Nanobody substitutions against a Moraxellaceae PIN domain-containing protein

The target is a PIN domain-containing protein from Moraxellaceae.

Target sequence: MYLLDTHIVIWLAQEPQKLNERLKALLLNKSIKVYFSTVNLWEVAIKKALGKADFDIDVKLLYQHLIENWYVQLPVLSRHCLLVQNLPLYHKDPFDKLIIAQTMSENFTLITKDTIIPQYPNLKLF

Starting nanobody sequence: QVQLVESGGGLVQVGGSLRLSCVVSGSSLTLSPVGWYRQAPGKRREMVADIRNFLNIIYAGSVKGRFTISRDNAKKTSYLQMNNVKPEDTGVYYCRLLRGGEYWGQGTQVTVSS

Here is the predicted structure of the unmutated complex.
């Protein structure tokens, strides 16, 4: 089972041409379960509210499209939050930390292009 | 006010290529379904290609493998790359956007000459 990081969700919504062919093939395979986190939605909402240039994602539309395309929502649970305190301090971004904790807690494989994430020794990566 | 302006139509020889553009003003293109439709003389307007969302793209069977729809959300532009055109591709090509409503452009004429 796979979990999307927020950069991949943003590319999927805004710049799908940046997804490589291997990842596109995985995301188009409806027999594969791919999750998105409520943290993805939260981070997108914050970026939109901050008014960053060229960030043009309506979070309500994003949520509707994720559900319509058979992505499964992973809510934030207390066990995810508790695991964050045990993570190495490679990331300063609280959104990334929580997504990494969710991935480890659920024994999922994280889909990401972040070069720092491979430093986590017990994290499965796509 | 939302406006769609198609361009790039014209005369093209059988087997040739043409690229159509649709510029959207007054609205965001991101996460909004955008598509290309065409109407030949005396026929109903028909879907040619449609970007529903994310990676979900639908083509009419008659153009699959020859036409490619794409978009550039930063430029608020949708493209239709028409390759290996045939006489039956002749018609007026319209851009359509779905965002809280349905919006159409004025159309651009494509004529395929033998």
């Amino acid at each position: 089972m796979y979990l999307l990081d927020t950069h991949i969700v943003i590319w999927l919504a805004q710049e799908p041409q940046k997804l490589n062919e291997r990842l596109k093939a995985l995301l188009l395979n409806k027999s594969i379960k791919v999750y998105f986190s409520t943290v993805n939605l939260w981070e997108v909402a914050i970026k939109k509210a901050l008014g960053k240039a060229d960030f043009d994602i309506d979070v309500k539309l994003l949520y509707q499209h994720l559900i319509e395309n058979w992505y499964v929502q992973l809510p934030v649970l207390s066990r995810h939050c508790l695991l964050v305190q045990n993570l190495p301090l490679y990331h300063k971004d609280p959104f990334d930390k929580l997504i990494i904790a969710q991935t480890m807690s659920e024994n999922f494989t994280l889909i990401t292009k972040d070069t720092i994430i491979p430093q986590y020794p017990n994290l499965k990566l796509f | 006010q939302v406006q769609l302006v198609e361009s790039g139509g014209g005369l093209v020889q059988v087997g040739g290529s043409l690229r159509l553009s649709c510029v959207v003003s007054g609205s965001s293109l991101t996460l909004s379904p955008v598509g290309w439709y065409r109407q030949a003389p005396g026929k109903r307007r028909e879907m040619v290609a449609d970007i529903r969302n994310f990676l979900n793209i639908i083509y009419a069977g008659s153009v699959k493998g020859r036409f490619t729809i794409s978009r550039d959300n930063a430029k608020k532009t949708s493209y239709l790359q028409m390759n290996n055109v045939k006489p039956e591709d002749t018609g007026v090509y319209y851009c359509r956007l779905l965002r809280g409503g349905e919006y159409w452009g004025q159309g651009t004429q494509v004529t395929v000459s033998s």

Every structure and binding outcome described here is predicted by computation, and none has been measured.

What happens when the starting nanobody, the initial reference, receives T30L, L31N and F54Y?

The combination is predicted to be strongly damaging. In the reference, binder T30 lies against target D56 and I57, binder L31 against target A13, L61, L62 and H65, and binder F54 among target L12, A13, L62, H65, L66, N69 and Y71. The mutant cannot be placed reliably. Adding polar groups to this largely hydrophobic surface may be costly, but no single substitution can be blamed.

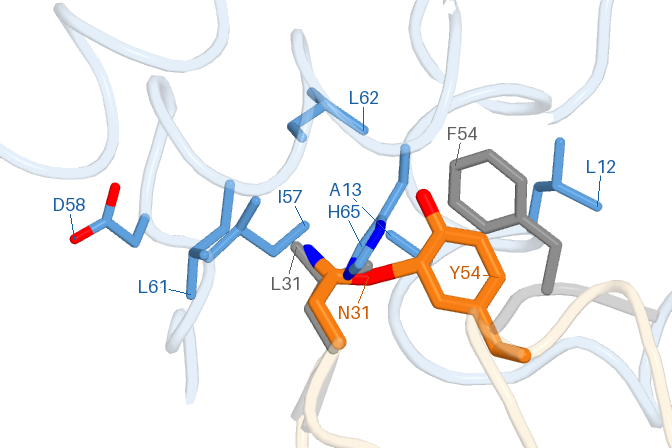
F54Y and L31N are laid onto the earlier pose near target L12, A13, L61 and H65, with old side chains gray, new ones orange and target residues blue. Throughout, dashed lines are the polar contacts of just the one model drawn; the text follows the consensus of the predictions, so the two can differ.

How does a mutant with F54L, L55V and R99G fare?

These substitutions are predicted to be severely damaging. In the reference, CDR2 residue L55 rests on target L12, L19, K24, L27 and L28, while CDR3 residue R99 only grazes target L61. No dependable pose emerges for the mutant, whose smaller CDR2 side chains may leave hydrophobic surface uncovered.

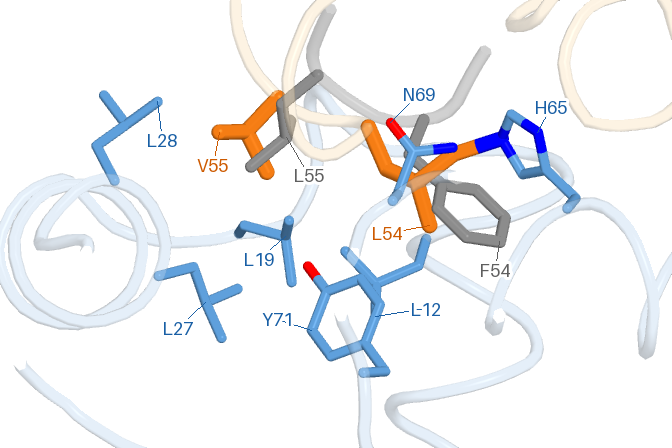
F54L and L55V are shown with target L12, L19, L27, L28 and H65.

What follows from S28T, L31M and F54I?

The set is predicted to be strongly damaging. Binder S28, in CDR1, originally hydrogen-bonds to target D56, and the mutant's contacts are uncertain. Each replacement keeps roughly the polarity of the original, which suggests that shape matters too.

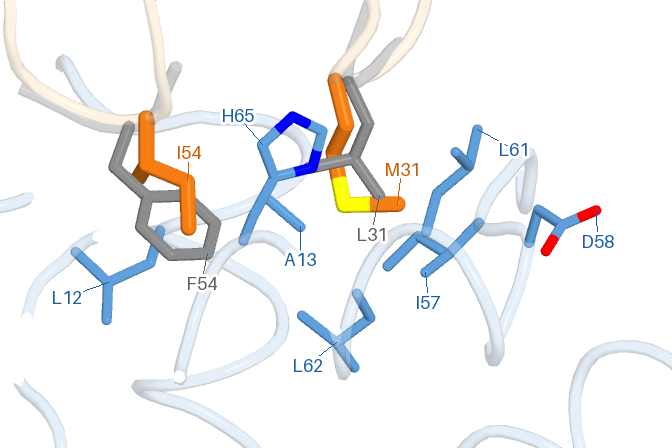
F54I and L31M appear beside target L12, A13, L61, L62 and H65.

How do S28R, L55F and R99Y compare with the reference?

They are predicted to be tolerated, with no clear gain, so the reference stays. Binder R28 loses the hydrogen bond to target D56, F55 covers the same target residues as leucine did, and Y99 settles against target L61. The pose shifts, so that binder N53 leaves target H65 for added contacts with N69 and Y71, and binder T30 leaves target D56. Gains and losses may cancel.

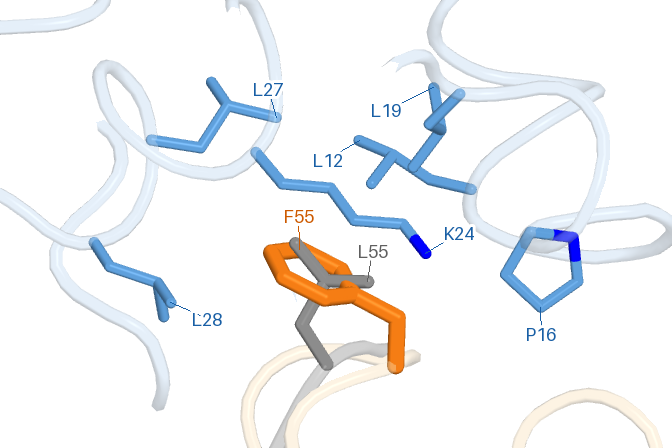
L55F is shown among target L12, L19, K24, L27 and L28.

What if S28R comes with N56L and R99W?

This combination is predicted to be highly damaging. Binder N56, in CDR2, only brushes target N69 in the reference, and binder R99 is similarly peripheral, yet the mutant has no reliable pose. The previous mutant also carries S28R, so its partners seem to matter, though the contacts do not show how.

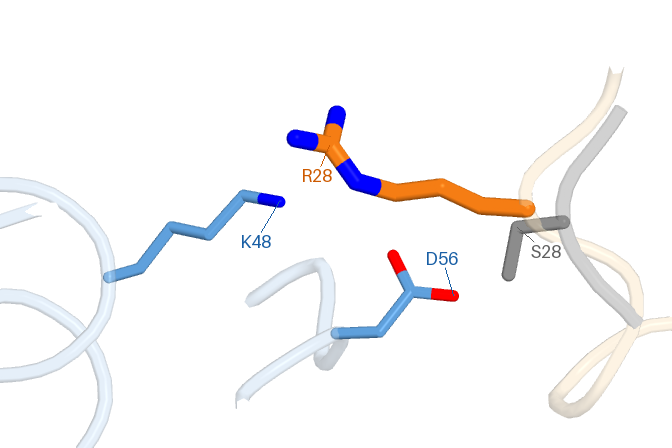
S28R is overlaid on the earlier pose near target K48 and D56.

What is the effect of S28A with R99T?

The pair is predicted to be strongly damaging, and the nanobody's placement becomes uncertain. Alanine lacks the hydroxyl that binder S28 offers target D56. That loss is a plausible cause, but it cannot be separated from the CDR3 change.

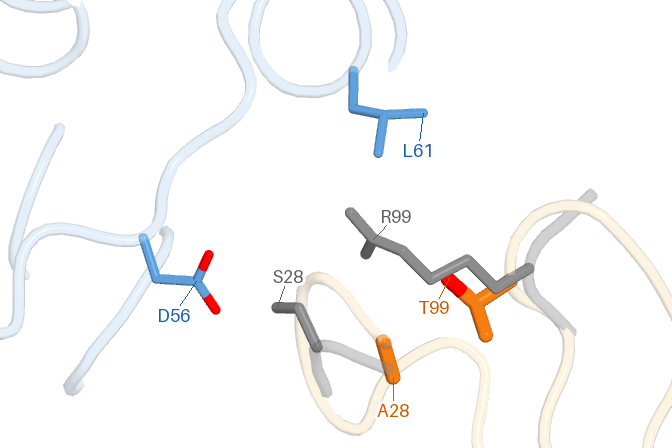
S28A and R99T are laid onto the earlier pose beside target D56 and L61.

How does the nanobody respond to T30I and N53L?

Together they are predicted to be damaging. In the reference, CDR2 residue N53 hydrogen-bonds to target H65, E68 and N69, which a leucine side chain cannot do. Binder position 30 also loses a hydroxyl near target D56. Without a trustworthy mutant pose, either loss of polarity could be responsible.

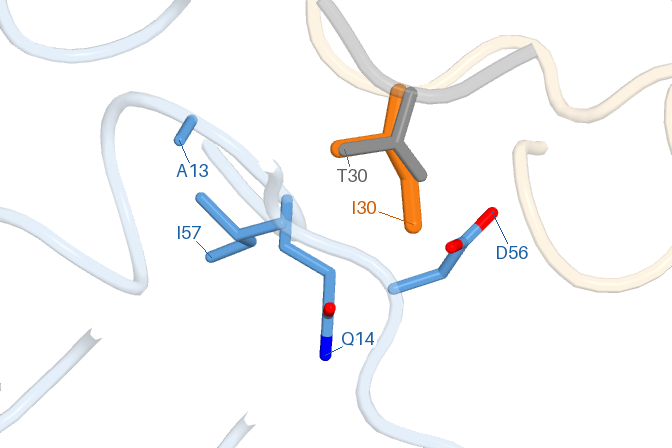
T30I is shown with target A13, Q14, D56 and I57.

What does S28H do alone?

It is predicted to be damaging. The histidine keeps a hydrogen bond to target D56 and adds packing there. However, binder T30 loses its packing against that aspartate, and binder N53 and the L31 backbone lose their hydrogen bonds to target H65. The local gain appears to cost more elsewhere.

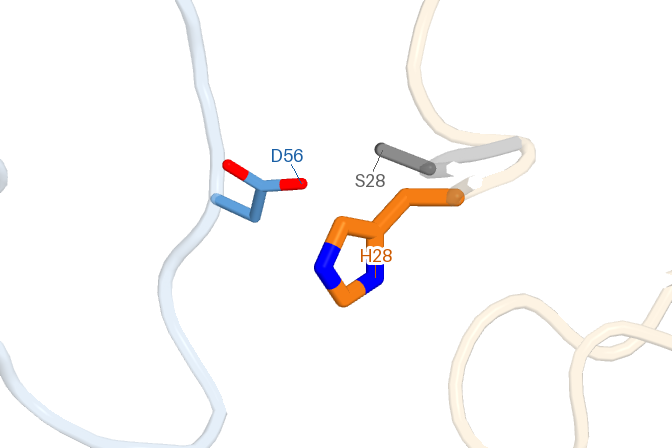
S28H appears next to target D56.

What does L55F do alone?

This substitution is predicted to be damaging. The ring meets the same target residues as leucine. Binder T30 gains a hydrogen bond to target D56, but binder N53 trades its hydrogen bond to target N69 for packing, and binder F54 loses target L62. The extra bulk may unsettle its neighbours without reaching new surface.

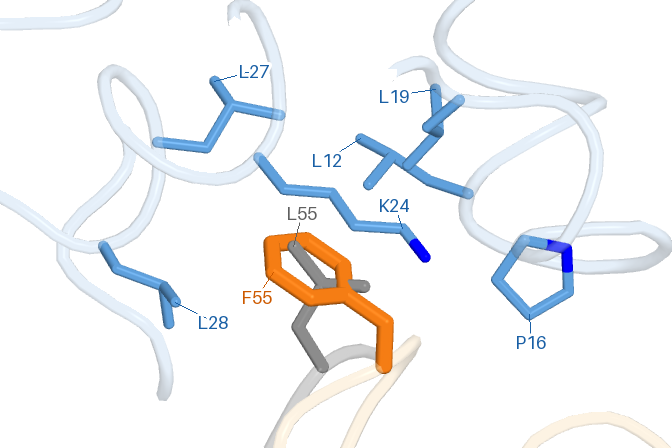
L55F is drawn with target L12, P16, L19, K24, L27 and L28.

How does T30S, in CDR1, affect the design?

The change is predicted to be damaging, and it leaves no well-defined pose. Serine keeps threonine's hydroxyl but lacks its methyl group, so that methyl probably supports the packing against target D56 and I57, or the shape of the binder's loop.

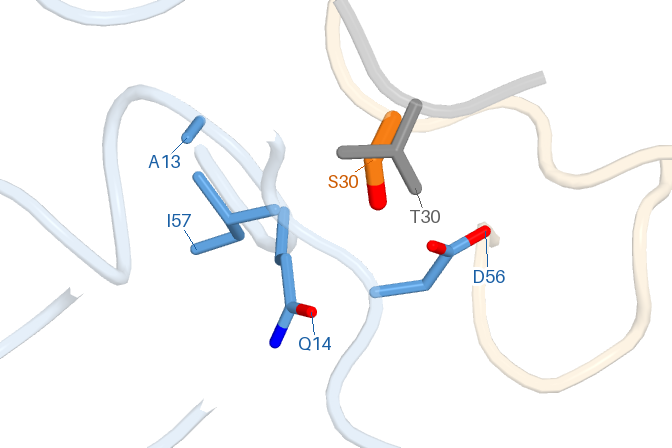
T30S is shown near target A13, Q14, D56 and I57.

What comes of combining S28G, F54L and R99S?

The trio is predicted to be severely damaging. Glycine removes the side chain that bonds to target D56, and leucine replaces the broad ring lying among target L12, L62, L66 and Y71. The mutant's contacts cannot be assigned, but disturbing both regions at once may explain the result.

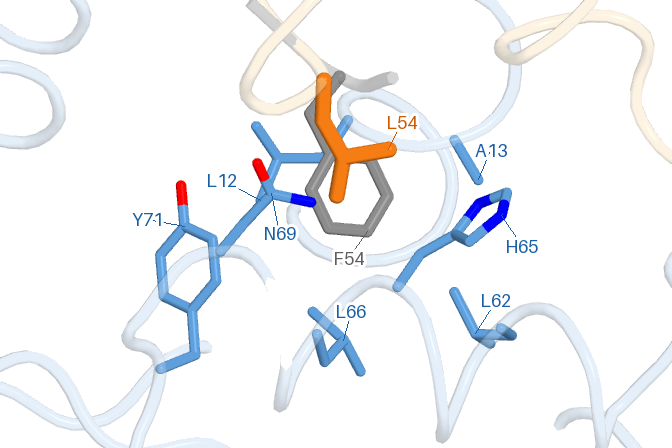
F54L appears among target L12, L62, H65, L66 and Y71.

How does a mutant with N53S, I57T and R99S fare?

These changes are predicted to be tolerated, and the reference is unchanged. Binder S53 still lies against target H65 and hydrogen-bonds to H65 and N69, though no longer to E68. Binder position 57, in CDR2, has no lasting contact before or after, and S99 gives up arginine's faint touch on target L61.

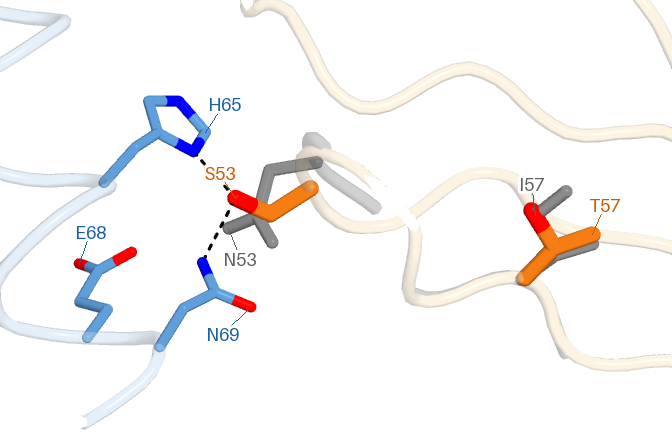
N53S and I57T are shown with target H65, E68 and N69.

What happens with N53S by itself?

It is predicted to be advantageous, and this mutant becomes the reference. Serine retains the packing against target H65 and the hydrogen bond to N69, while dropping the bonds to H65 and E68. The contacts alone do not explain the gain, though a smaller polar residue may sit more easily against this helix. By comparison, I57T and R99S together seem to offset the benefit.

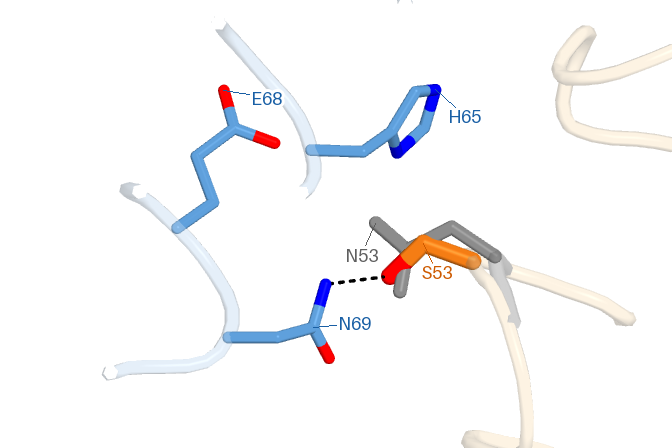
N53S is drawn beside target H65, E68 and N69.

With S53 in place, what do L29F, F54I and L55F do?

They are predicted to be damaging. The binder backbone at CDR1 positions 29 and 30 gains hydrogen bonds to target D56. However, I54 reaches only target L12 and H65, and F55 exchanges target K24 for L27 while keeping L12 and L28. Reduced coverage at binder position 54 may contribute, as may L55F, given its earlier result alone.

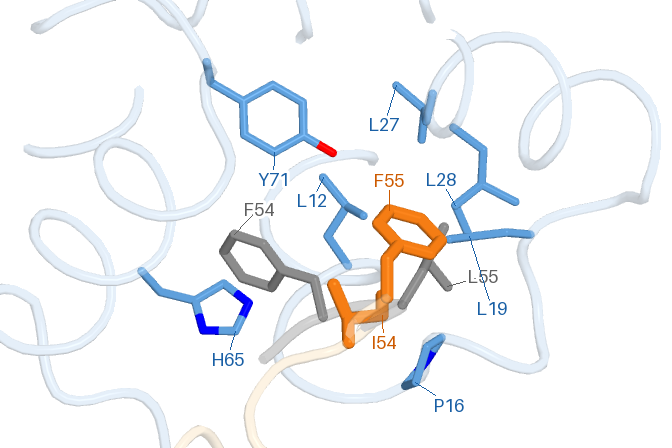
F54I and L55F appear with target L12, L27, L28 and H65.

What is the result of pairing S28H with L31Q?

The pair is predicted to be advantageous and joins N53S in the reference. Binder H28 leans on target D56 in place of serine's hydrogen bond. Binder Q31 gives up target A13, L62 and the backbone bond to H65, but lies along target I57, D58, L61 and H65 and hydrogen-bonds to the D58 backbone. Binder S53 also gains a bond to target E68.

Glutamine seems suited to this junction of loop and helix, where its stem can pack and its amide can reach the backbone. Since S28H alone is unfavorable in the starting design, L31Q is a tempting explanation, but no mutant isolates it and the background now differs.

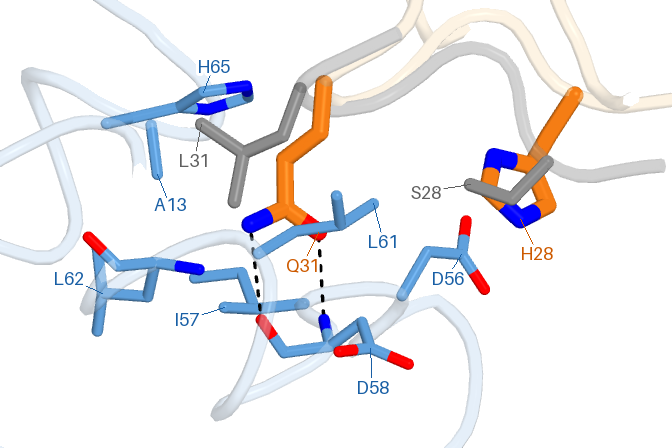
L31Q and S28H are shown with target D56, I57, D58, L61 and H65.

How do L29I, S32F and F54M compare with this reference?

The combination is predicted to be advantageous, and all three are carried forward. Binder position 29 makes no persistent contact either way. In CDR1, F32 now rests on target L61, where serine had no steady partner, while binder Q31 loses target H65. Binder M54 keeps target L12, H65, L66 and N69 but releases A13, L62 and Y71. The new hydrophobic contact and methionine's flexibility may outweigh these losses, although their separate effects are unknown.

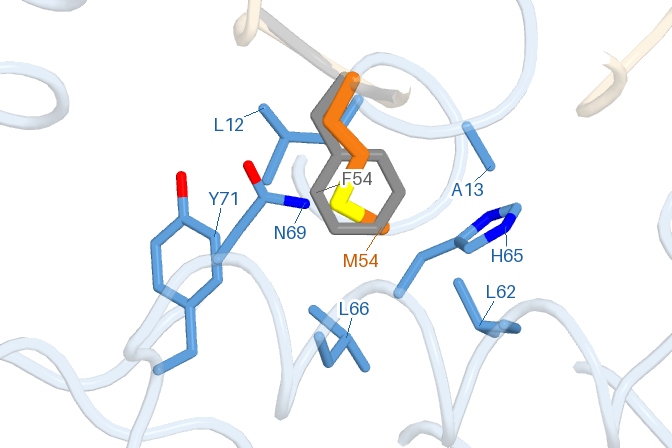
F54M is drawn among target L12, L62, H65, L66 and N69.

What does S53L do to the reference?

It is predicted to be strongly damaging and is not kept. The mutant has no credible pose. Leucine cannot reproduce serine's side-chain hydrogen bond to target N69 and may crowd target H65, an interpretation that also fits the earlier mutant containing N53L.

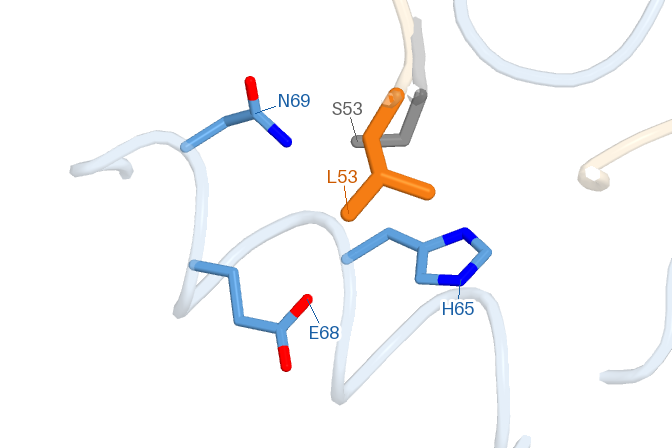
S53L appears beside target H65, E68 and N69.

The best design overall carries S28H, L29I, L31Q, S32F, N53S and F54M. It is predicted to be far better than the starting nanobody, with moderate confidence in its modelled interface.

Final nanobody sequence: QVQLVESGGGLVQVGGSLRLSCVVSGSHITQFPVGWYRQAPGKRREMVADIRSMLNIIYAGSVKGRFTISRDNAKKTSYLQMNNVKPEDTGVYYCRLLRGGEYWGQGTQVTVSS

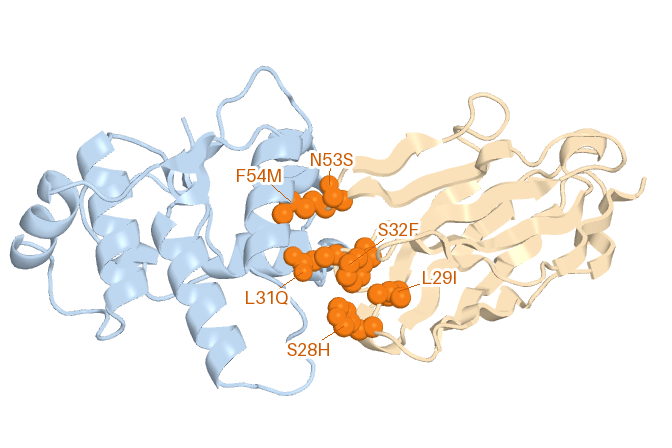
The whole final complex shows the target in pale blue and the binder in pale orange, with side chains that differ from the start as orange spheres.

The predictions favor an interface carried by CDR1 and CDR2. In CDR2, they favor a small polar residue at position 53, with serine lying against target H65 and bonding to N69. Position 54 suits methionine or phenylalanine, hydrophobic side chains that span target L12, H65, L66 and N69. Position 55 suits leucine, on the patch formed by target L12, L19, L27 and L28.

In CDR1, they favor threonine at position 30, beside target Q14 and D56. Within the combinations tried, they also favor histidine at 28 against target D56, glutamine at 31 reaching the target D58 backbone, and phenylalanine at 32 on target L61. Binder framework residue N73 bonds to the target Q14 backbone in both the starting and final designs, while CDR3 makes little direct contact.

The predictions argue against leucine at binder position 53 and, as lone changes to the starting design, against T30S, L55F and S28H. Leucine, isoleucine and tyrosine at binder position 54, and alanine or glycine at 28, appear only in unfavorable mutants, though always alongside other substitutions, so the case for avoiding them is less certain.